Fitting a nanobody to the helical face of a WXG100 protein

The helical site on this target, a protein of the WXG100 family from Micromonosporaceae, posed a problem of mixed chemistry. Acidic, basic and nonpolar side chains lay close together, and any binder covering them had to make up for the water it displaced from the charged groups. Every structure and binding effect described here was inferred by computation, not measured.

Target sequence: MAGIKFSADALRAYQKVVREQLDLVEDTMIAGVKNNLSVEPAFGKFPEANTALETYKGNFNKVWADLNRLKSALEAIDDACNTTLKNYDETETTNTAKS

Starting nanobody: QVQLQESGGGLVQAGGSLRLSCAVSGSIFNINDMGWYRQAPGKQREFVASISSNGYKRYRDSVKGRFTISRDNAKNTVYLQMNSLKPEDTAVYYCNADVGPESPSSLPAAYWGQGTQVTVSS

The predicted pose of the binder on its target:
């Protein structure tokens, strides 16, 4: 029982880091990627420009997909943390009965 | 190609409730996230709430416990239940949808509604 309080604090610290990473993904990286969608790069009209544009779109979509996979993973971790912390809090409350 | 239409705004007394709806129509294939933002006069648009395709919900700290976001995938509609409203919640509320690429040669896109006014009187 002595270690339960320490473990919950470590889990809360870990959850804070997870949420900071979610904020980074959502507020700076994905938002930045979406904002670039309103501005098409100026590559010109010759055939090499068409190839560069398609390469740009391909790379953009890979980064976007990877960021969304990371986001989904972080969401799942945060949900698991919430469940675990709820169980710790319920166990802690039960075990602190007066003696 | 995606249209968002908000509804449910209006005038309400402090402590009251409103439910906002956002219906999505048009060519829809890959909606990831939906959410609500708000903008008061003279202020920047600010995040209120979002719900991911996995059902994960995020809220601005000042609305946690008072607002609830939900999604009806059968109707392609997102809702914002707003309880215990305060004058500080007065703003135009905008629905947002984040849509992934429809093909390898398309880019992802973000779509916005035209907004619905919420006014909370003291």
């Amino acid at each position: 029982m002595a270690g339960i309080k320490f473990s919950a604090d470590a889990l809360r610290a870990y959850q804070k880091v997870v949420r900071e990473q979610l904020d980074l993904v959502e507020d700076t990286m994905i938002a930045g990627v979406k904002n670039n969608l309103s501005v098409e790069p100026a590559f010109g009209k010759f055939p090499e420009a068409n190839t560069a544009l398609e390469t740009y779109k391909g790379n953009f979509n890979k980064v976007w997909a990877d960021l969304n996979r990371l986001k989904s993973a972080l969401e799942a971790i945060d949900d698991a943390c919430n469940t675990t912390l709820k169980n710790y809090d319920e166990t802690e409350t039960t075990n602190t009965a007066k003696s | 190609q995606v249209q968002l239409q908000e509804s449910g705004g209006g005038l309400v007394q402090a402590g009251g409730s409103l439910r906002l709806s956002c219906a999505v129509s048009g060519s829809i294939f890959n909606i990831n996230d939906m959410g609500w933002y708000r903008q008061a006069p003279g202020k920047q648009r600010e995040f209120v709430a979002s719900i991911s395709s996995n059902g994960y919900k995020r809220y601005r700290d000042s609305v946690k416990g008072r607002f609830t976001i939900s999604r009806d995938n059968a109707k392609n509609t997102v809702y914002l239940q707003m309880n215990s409203l305060k004058p500080e919640d007065t703003a135009v509320y905008y629905c947002n949808a984040d849509v992934g690429p429809e093909s390898p040669s398309s880019l992802p896109a973000a779509y916005w509604g035209q907004g619905t006014q919420v006014t909370v009187s003291s």

Residues are numbered sequentially along each chain, without an antibody numbering scheme. In the starting nanobody's first binding loop, CDR1, Asn32 lay against target Trp64, while Asp33 formed a salt bridge with target Lys71 close to Glu26. In CDR2, Ser52, Asn54 and Tyr56 made hydrogen bonds to target Glu75, Ser72 and Asp78, respectively, and Arg58 paired with target Asp23. CDR3 covered target Lys34, Leu37, Lys57, Phe60, Asn61 and Trp64. Each step was made from the best design so far, called the parent, and compared with it.

Step 1. N32D/S103I ranked lower than the starting design, which remained the parent. Binder Asn32 had rested against target Trp64, and binder Ser103 had only grazed target Asn61. The variant could not be placed reliably on the target. A charge beside the tryptophan ring may have been costly, but there were no new contacts to judge by.

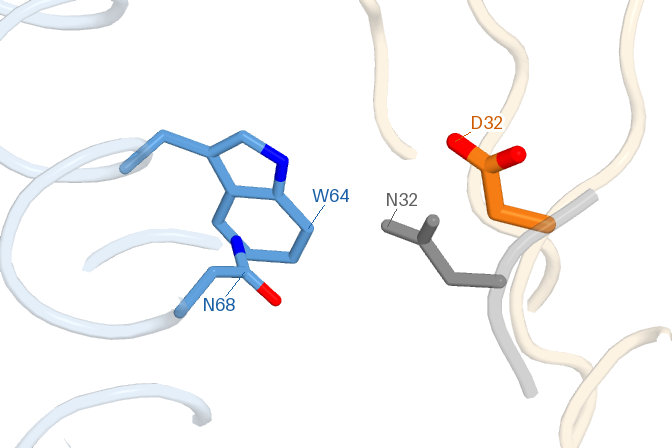
N32D near target Trp64 and Asn68, with the old side chain gray, the new one orange and target residues blue, as in all close-ups. Dashes in these pictures mark polar contacts in a single prediction; the discussion ignores those that don't recur across predictions.

Step 2. G100P/L107P was predicted to destabilize the complex and was dropped. Binder Leu107 had packed against target Lys57 and Phe60, whereas Pro107 merely brushed target Asn61, and Pro100 lost the glycine's faint contact with target Trp64. The nanobody shifted, bringing its Phe47 against target Glu26 and Asp27 and breaking its Ser52 bond to target Glu75. Proline restricts the backbone, so the changes may have reshaped CDR3.

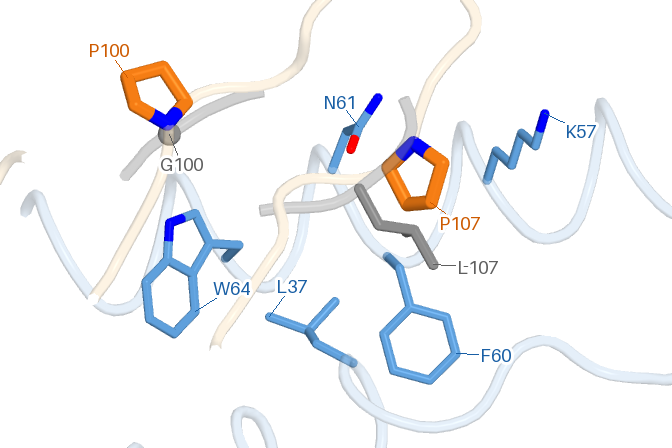
G100P and L107P with target Leu37, Lys57, Phe60, Asn61 and Trp64.

Step 3. R58H/L107A was computed to be unfavorable, and the parent stood. No dependable binding geometry emerged. Histidine, shorter and mostly neutral, probably could not replace the salt bridge from binder Arg58 to target Asp23, and alanine offered less surface than Leu107 to target Lys57 and Phe60.

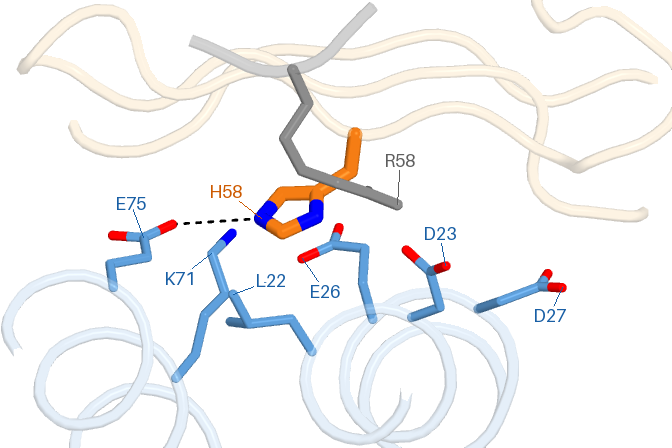
R58H with target Leu22, Asp23, Glu26 and Asp27.

Step 4. D33K/S105Q was predicted to strengthen binding, and the variant became the parent. Binder Asp33 had paired with target Lys71 at the price of sitting near the like charge of target Glu26. Lys33 instead formed a salt bridge with that glutamate. Binder Gln105 kept the serine's backbone hydrogen bond to target Lys57, and binder Leu107 gained packing against target Asn36. Turning repulsion into attraction was the likeliest explanation, although the two changes were not tested separately.

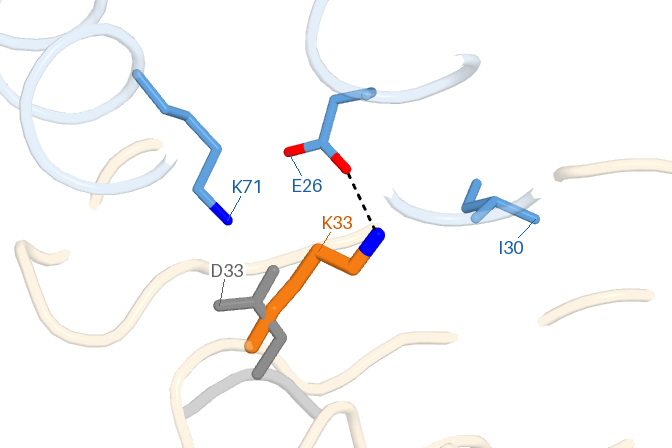
D33K beside target Glu26, Ile30 and Lys71.

Step 5. K33S/N54G ranked lower than the new parent and was not kept. Binder Ser33 lost the lysine's salt bridge to target Glu26, and Gly54 lost the asparagine's hydrogen bonds to target Ser72 and Glu75. The nanobody moved and its Trp112 met target Lys34, apparently too little compensation for the missing polar contacts.

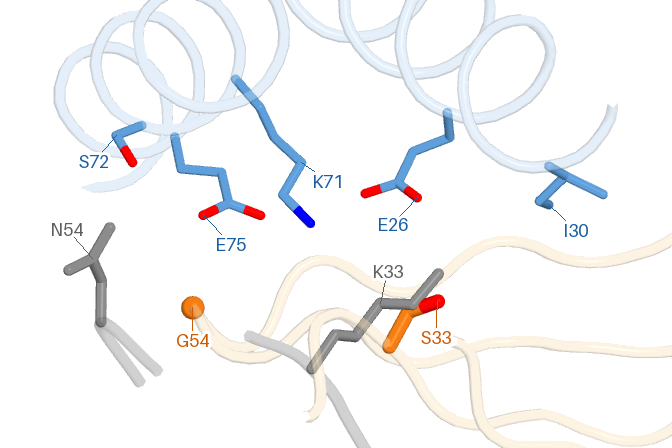
K33S and N54G with target Glu26, Ile30, Lys71, Ser72 and Glu75.

Step 6. D98L/A110I was predicted to stabilize the complex, and both changes joined D33K/S105Q in the parent. Binder Asp98 had by then held no steady contact, and Ala110 had scarcely reached target Val33. Leu98 packed against target Val33 and Trp64, and Ile110 against target Val33 and Lys34, suggesting better burial of nonpolar surface. Binder Asn32 gained contact with target Trp64 and hydrogen bonds to Asn68 and Lys71, while binder Tyr56 left target Asp78.

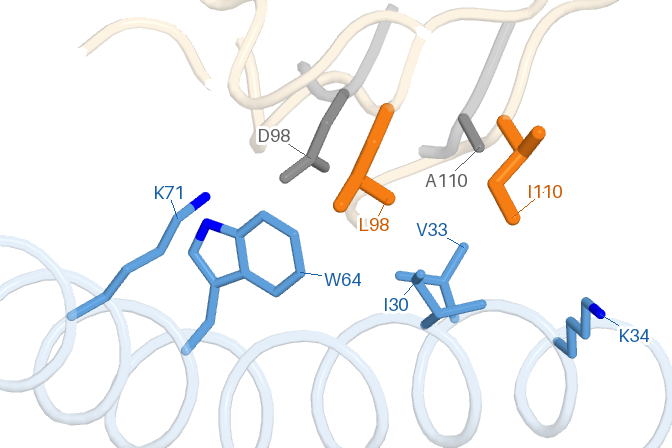
D98L and A110I with target Ile30, Val33, Lys34 and Trp64.

Step 7. Y56L/L98H ranked far lower and was discarded. Binder Tyr56 had lain against target Leu22, Glu26 and Glu75 and hydrogen-bonded to Asp23. Leu56, lacking both ring and hydroxyl, met target Glu75 and Asp79. Binder His98 exchanged the leucine's packing on target Val33 and Trp64 for a hydrogen bond to Glu26, and binder Asn32 lost its contacts. Either change could have caused the decline.

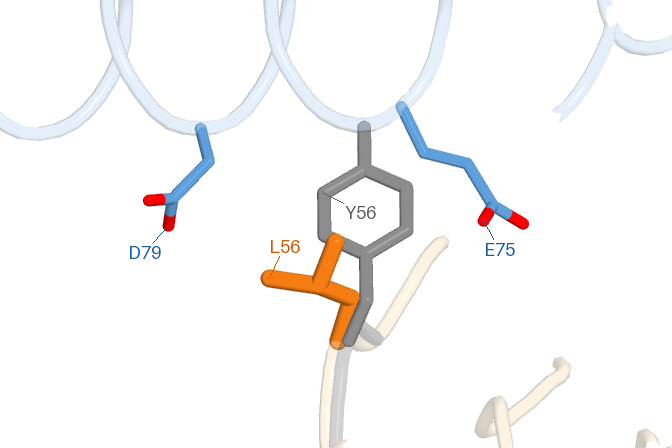
Y56L near target Glu75 and Asp79, with the parent overlaid on the new pose.

Step 8. N32W/S52W was computed to be strongly unfavorable, leaving the parent in place. Binder Trp32 still touched target Trp64 but lacked the asparagine's hydrogen bonds to Asn68 and Lys71. Binder Trp52 traded the serine's bond to target Glu75 for packing against Glu26, Met29 and Lys71. Binder Asn54, Tyr56 and Pro101 each lost some packing, so the large rings may have disturbed the surrounding fit.

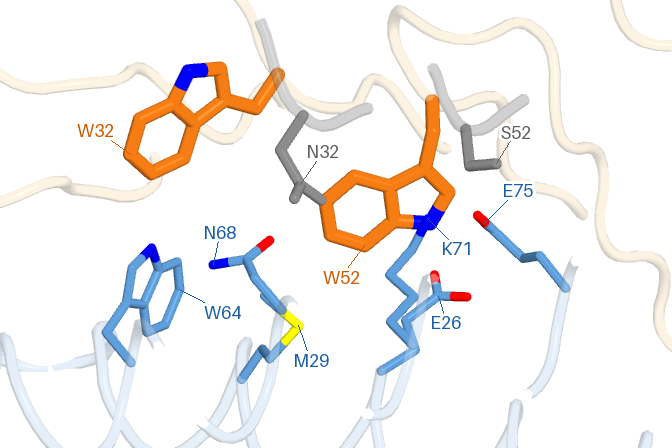
N32W and S52W among target Glu26, Met29, Trp64, Asn68, Lys71 and Glu75.

Step 9. N54D/R58Y was predicted to weaken binding and was set aside. Binder Arg58 had formed salt bridges with target Asp23, Glu26 and Asp27, whereas Tyr58 lay against target Leu22, Glu75, Asp78 and Asp79, hydrogen-bonding to Asp78. Binder Asp54 lost the asparagine's bonds to target Ser72 and Glu75. Both changes made CDR2 more negative, which probably suited this acidic surface poorly.

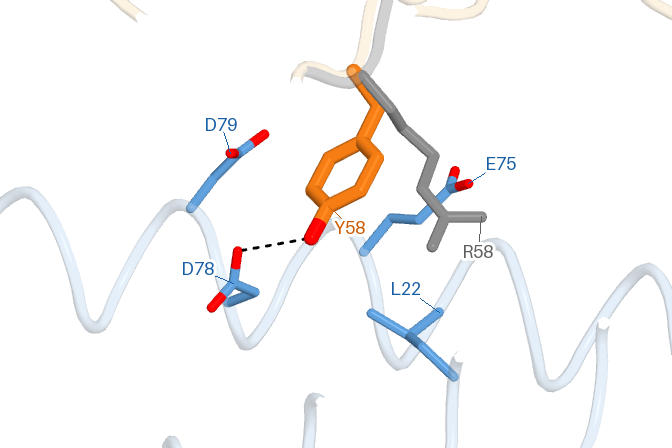
R58Y near target Leu22, Glu75, Asp78 and Asp79, with the parent overlaid on the new pose.

Step 10. Q105S/I110A, which restored two starting residues, ranked lower, so Gln105 and Ile110 stayed. Binder position 105 made the same backbone bond to target Lys57 with either side chain. Ala110, however, only skimmed target Val33, where isoleucine had covered Val33 and Lys34. The contacts pointed to position 110, without excluding an effect at 105.

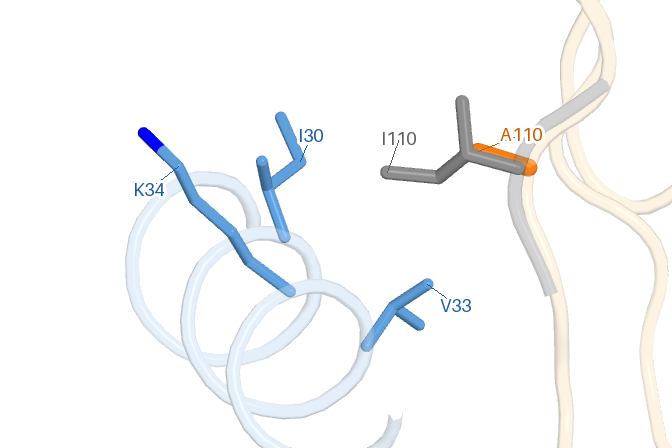
I110A beside target Ile30, Val33 and Lys34.

Step 11. S52G/P108F was predicted to destabilize the complex severely and was dropped. Binder Ser52 had bonded to target Glu75, and binder Pro108 had nestled against target Phe60 and Trp64. The variant had no trustworthy placement. Glycine removed the hydroxyl, and phenylalanine may have been too bulky for the proline's space.

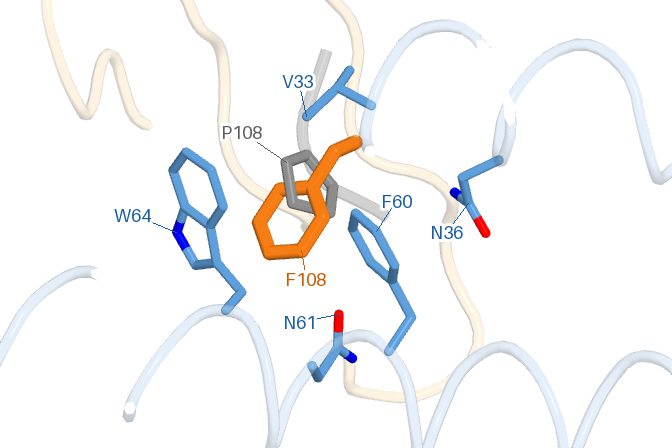
P108F with target Val33, Asn36, Phe60, Asn61 and Trp64.

Step 12. With Y56L/P104L the design ranked far lower, and the parent was retained. Binder Leu56 made only glancing contact with target Arg19, Leu22 and Asp78, giving up the tyrosine's packing and its bond to target Asp23. Binder Leu104 gained a backbone hydrogen bond to target Asn61, which the proline had hardly touched. As in step 7, leucine appeared a poor substitute for the tyrosine, though loosening CDR3 may also have mattered.

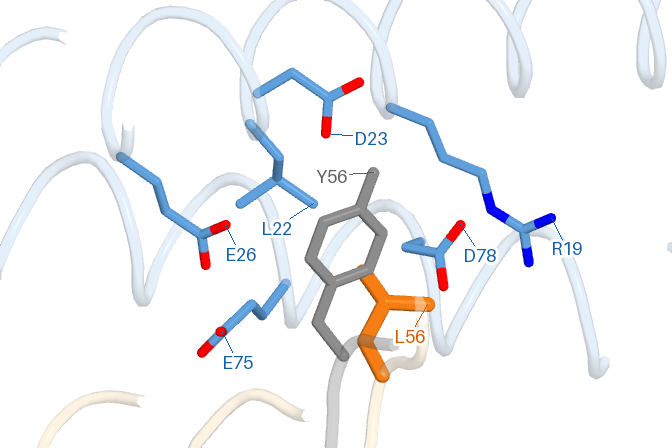
Y56L among target Arg19, Leu22, Asp23, Glu26, Glu75 and Asp78.

Step 13. S52M/P108F was computed to be highly unfavorable and was not carried forward. Again no reliable complex was modelled. Methionine lacked the hydroxyl that binder Ser52 had offered target Glu75. The resemblance to step 11 cast suspicion on binder Phe108, but both variants also lacked the serine, so the causes remained entangled.

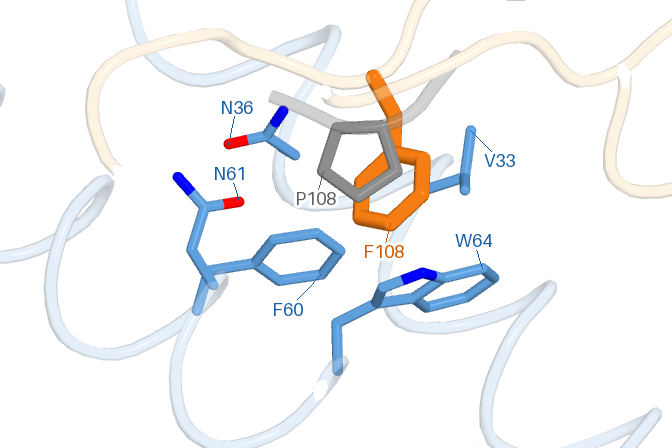
P108F near target Val33, Asn36, Phe60, Asn61 and Trp64.

Step 14. Y56L/P108D was predicted to weaken binding greatly, and the parent stood. The variant's position on the target was uncertain. Besides removing binder Tyr56, it put a carboxylate where binder Pro108 had met target Phe60 and Trp64. Those aromatic rings would probably have offered little in return for stripping water from a charge.

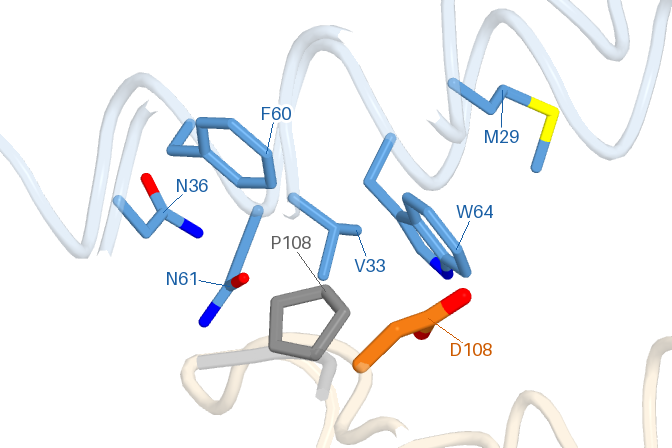
P108D near target Val33, Phe60 and Trp64, with the variant overlaid on the parent's pose.

Step 15. L98I/P101D ranked far lower and was discarded. Binder Ile98 kept the leucine's contacts with target Val33 and Trp64. Binder Pro101 had packed against target Asn61 and Trp64, but Asp101 just brushed Asn61. Elsewhere, binder Asn32 left target Trp64, and binder Tyr56 switched its hydrogen bond from target Asp23 to Asp78. Loss of the proline seemed the likelier cause, though isoleucine's different branching could have contributed.

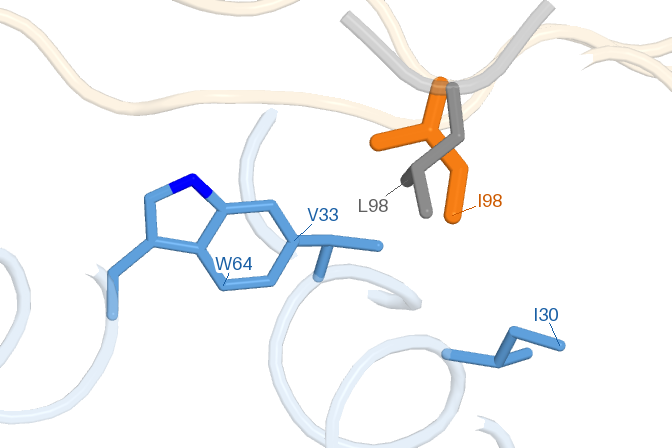
L98I beside target Ile30, Val33 and Trp64.

Step 16. For S106Y/P108E the computed effect was very unfavorable, and neither change was kept. Binder Ser106 had made a backbone bond to target Asn61, but without a credible model its fate was unknown. Glutamate at binder position 108, like aspartate before it, probably suited target Phe60 and Trp64 poorly, and it also removed the proline's backbone restraint.

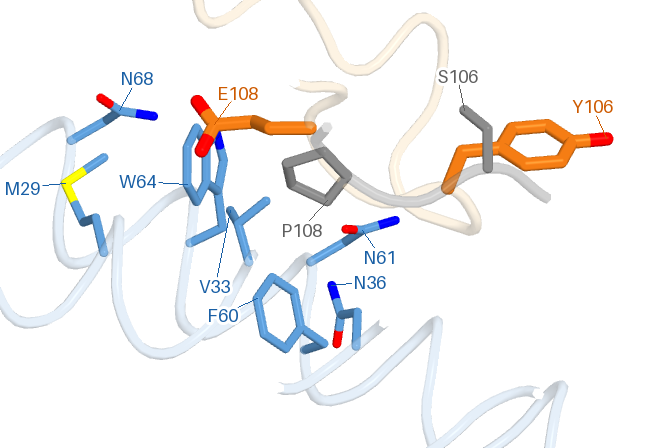
S106Y and P108E near target Phe60, Asn61 and Trp64, with the variant overlaid on the parent's pose.

Step 17. L98N/P101T was predicted to destabilize the complex greatly and was set aside. Binder Leu98 and Pro101 had both lain against target Trp64, and both replacements were more polar. Poorer coverage of that ring was a plausible reason, although the variant could not be positioned with confidence.

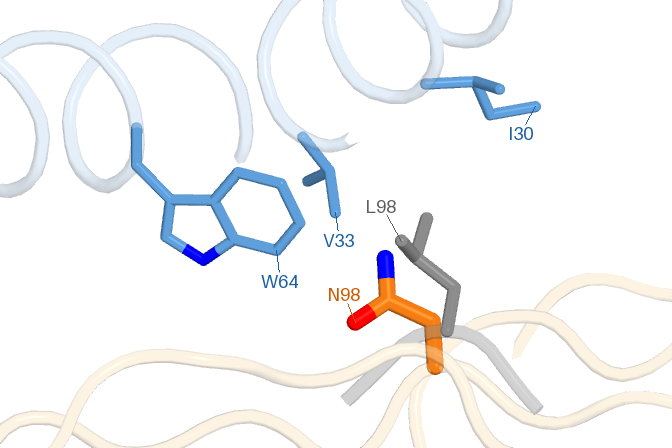
L98N near target Ile30, Val33 and Trp64, with the variant overlaid on the parent's pose.

Step 18. K33R/R58G ranked lower, leaving the parent unchanged. Binder Arg33 preserved the lysine's packing and salt bridge with target Glu26, whereas Gly58 lost the bridges to target Asp23, Glu26 and Asp27. Binder Lys64 also came near the like charge of target Arg19. A positive charge at position 33 apparently did not make up for losing the one at 58.

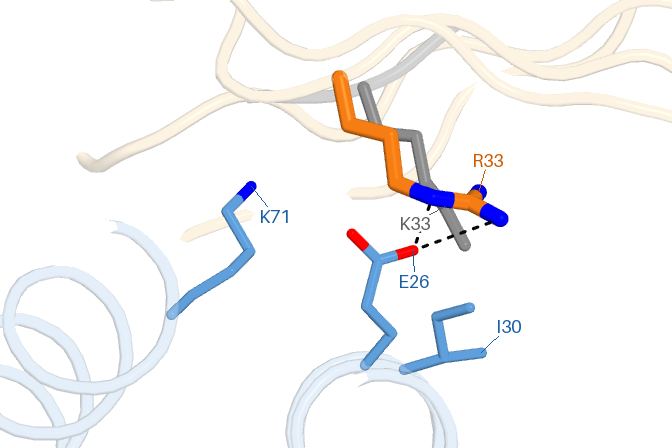
K33R beside target Glu26, Ile30 and Lys71.

The best design overall was that of step 6, carrying D33K/D98L/S105Q/A110I. It ranked far higher than the starting nanobody, and its interface was predicted with moderate confidence.

Final nanobody: QVQLQESGGGLVQAGGSLRLSCAVSGSIFNINKMGWYRQAPGKQREFVASISSNGYKRYRDSVKGRFTISRDNAKNTVYLQMNSLKPEDTAVYYCNALVGPESPQSLPAIYWGQGTQVTVSS

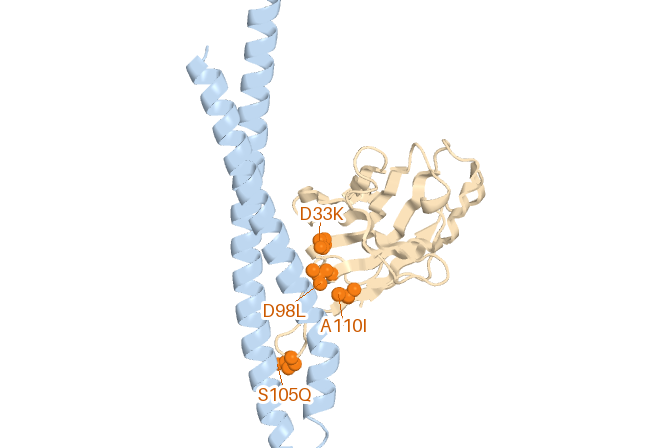
The whole final complex, with the target pale blue, the binder pale orange and side chains that differ from the start as orange spheres.

The predictions favored a binder that met each part of the site with its own chemistry. Opposite target Asp23, Glu26 and Asp27, they favored long, positive side chains at binder positions 33 and 58. Small hydrogen-bonding residues, binder Ser52 and Asn54, suited the region of target Ser72 and Glu75, with binder Tyr56 supplying both a ring and a hydroxyl nearby. Binder Asn32 provided hydrogen bonds to target Asn68 and Lys71.

Around target Val33, Phe60 and Trp64, the predictions favored nonpolar CDR3 residues: aliphatic Leu98, Leu107 and Ile110, and compact, rigid Pro101 and Pro108. Binder positions 105 and 106 bonded through the backbone, so their side-chain preferences were less clear. Because all changes came in pairs, each preference remained an inference. Taken together, the predictions argued against acidic residues facing the target's carboxylates, polar replacements over its nonpolar patch, leucine at binder position 56, added bulk at 52 or 108, and changes to the pattern of prolines in CDR3.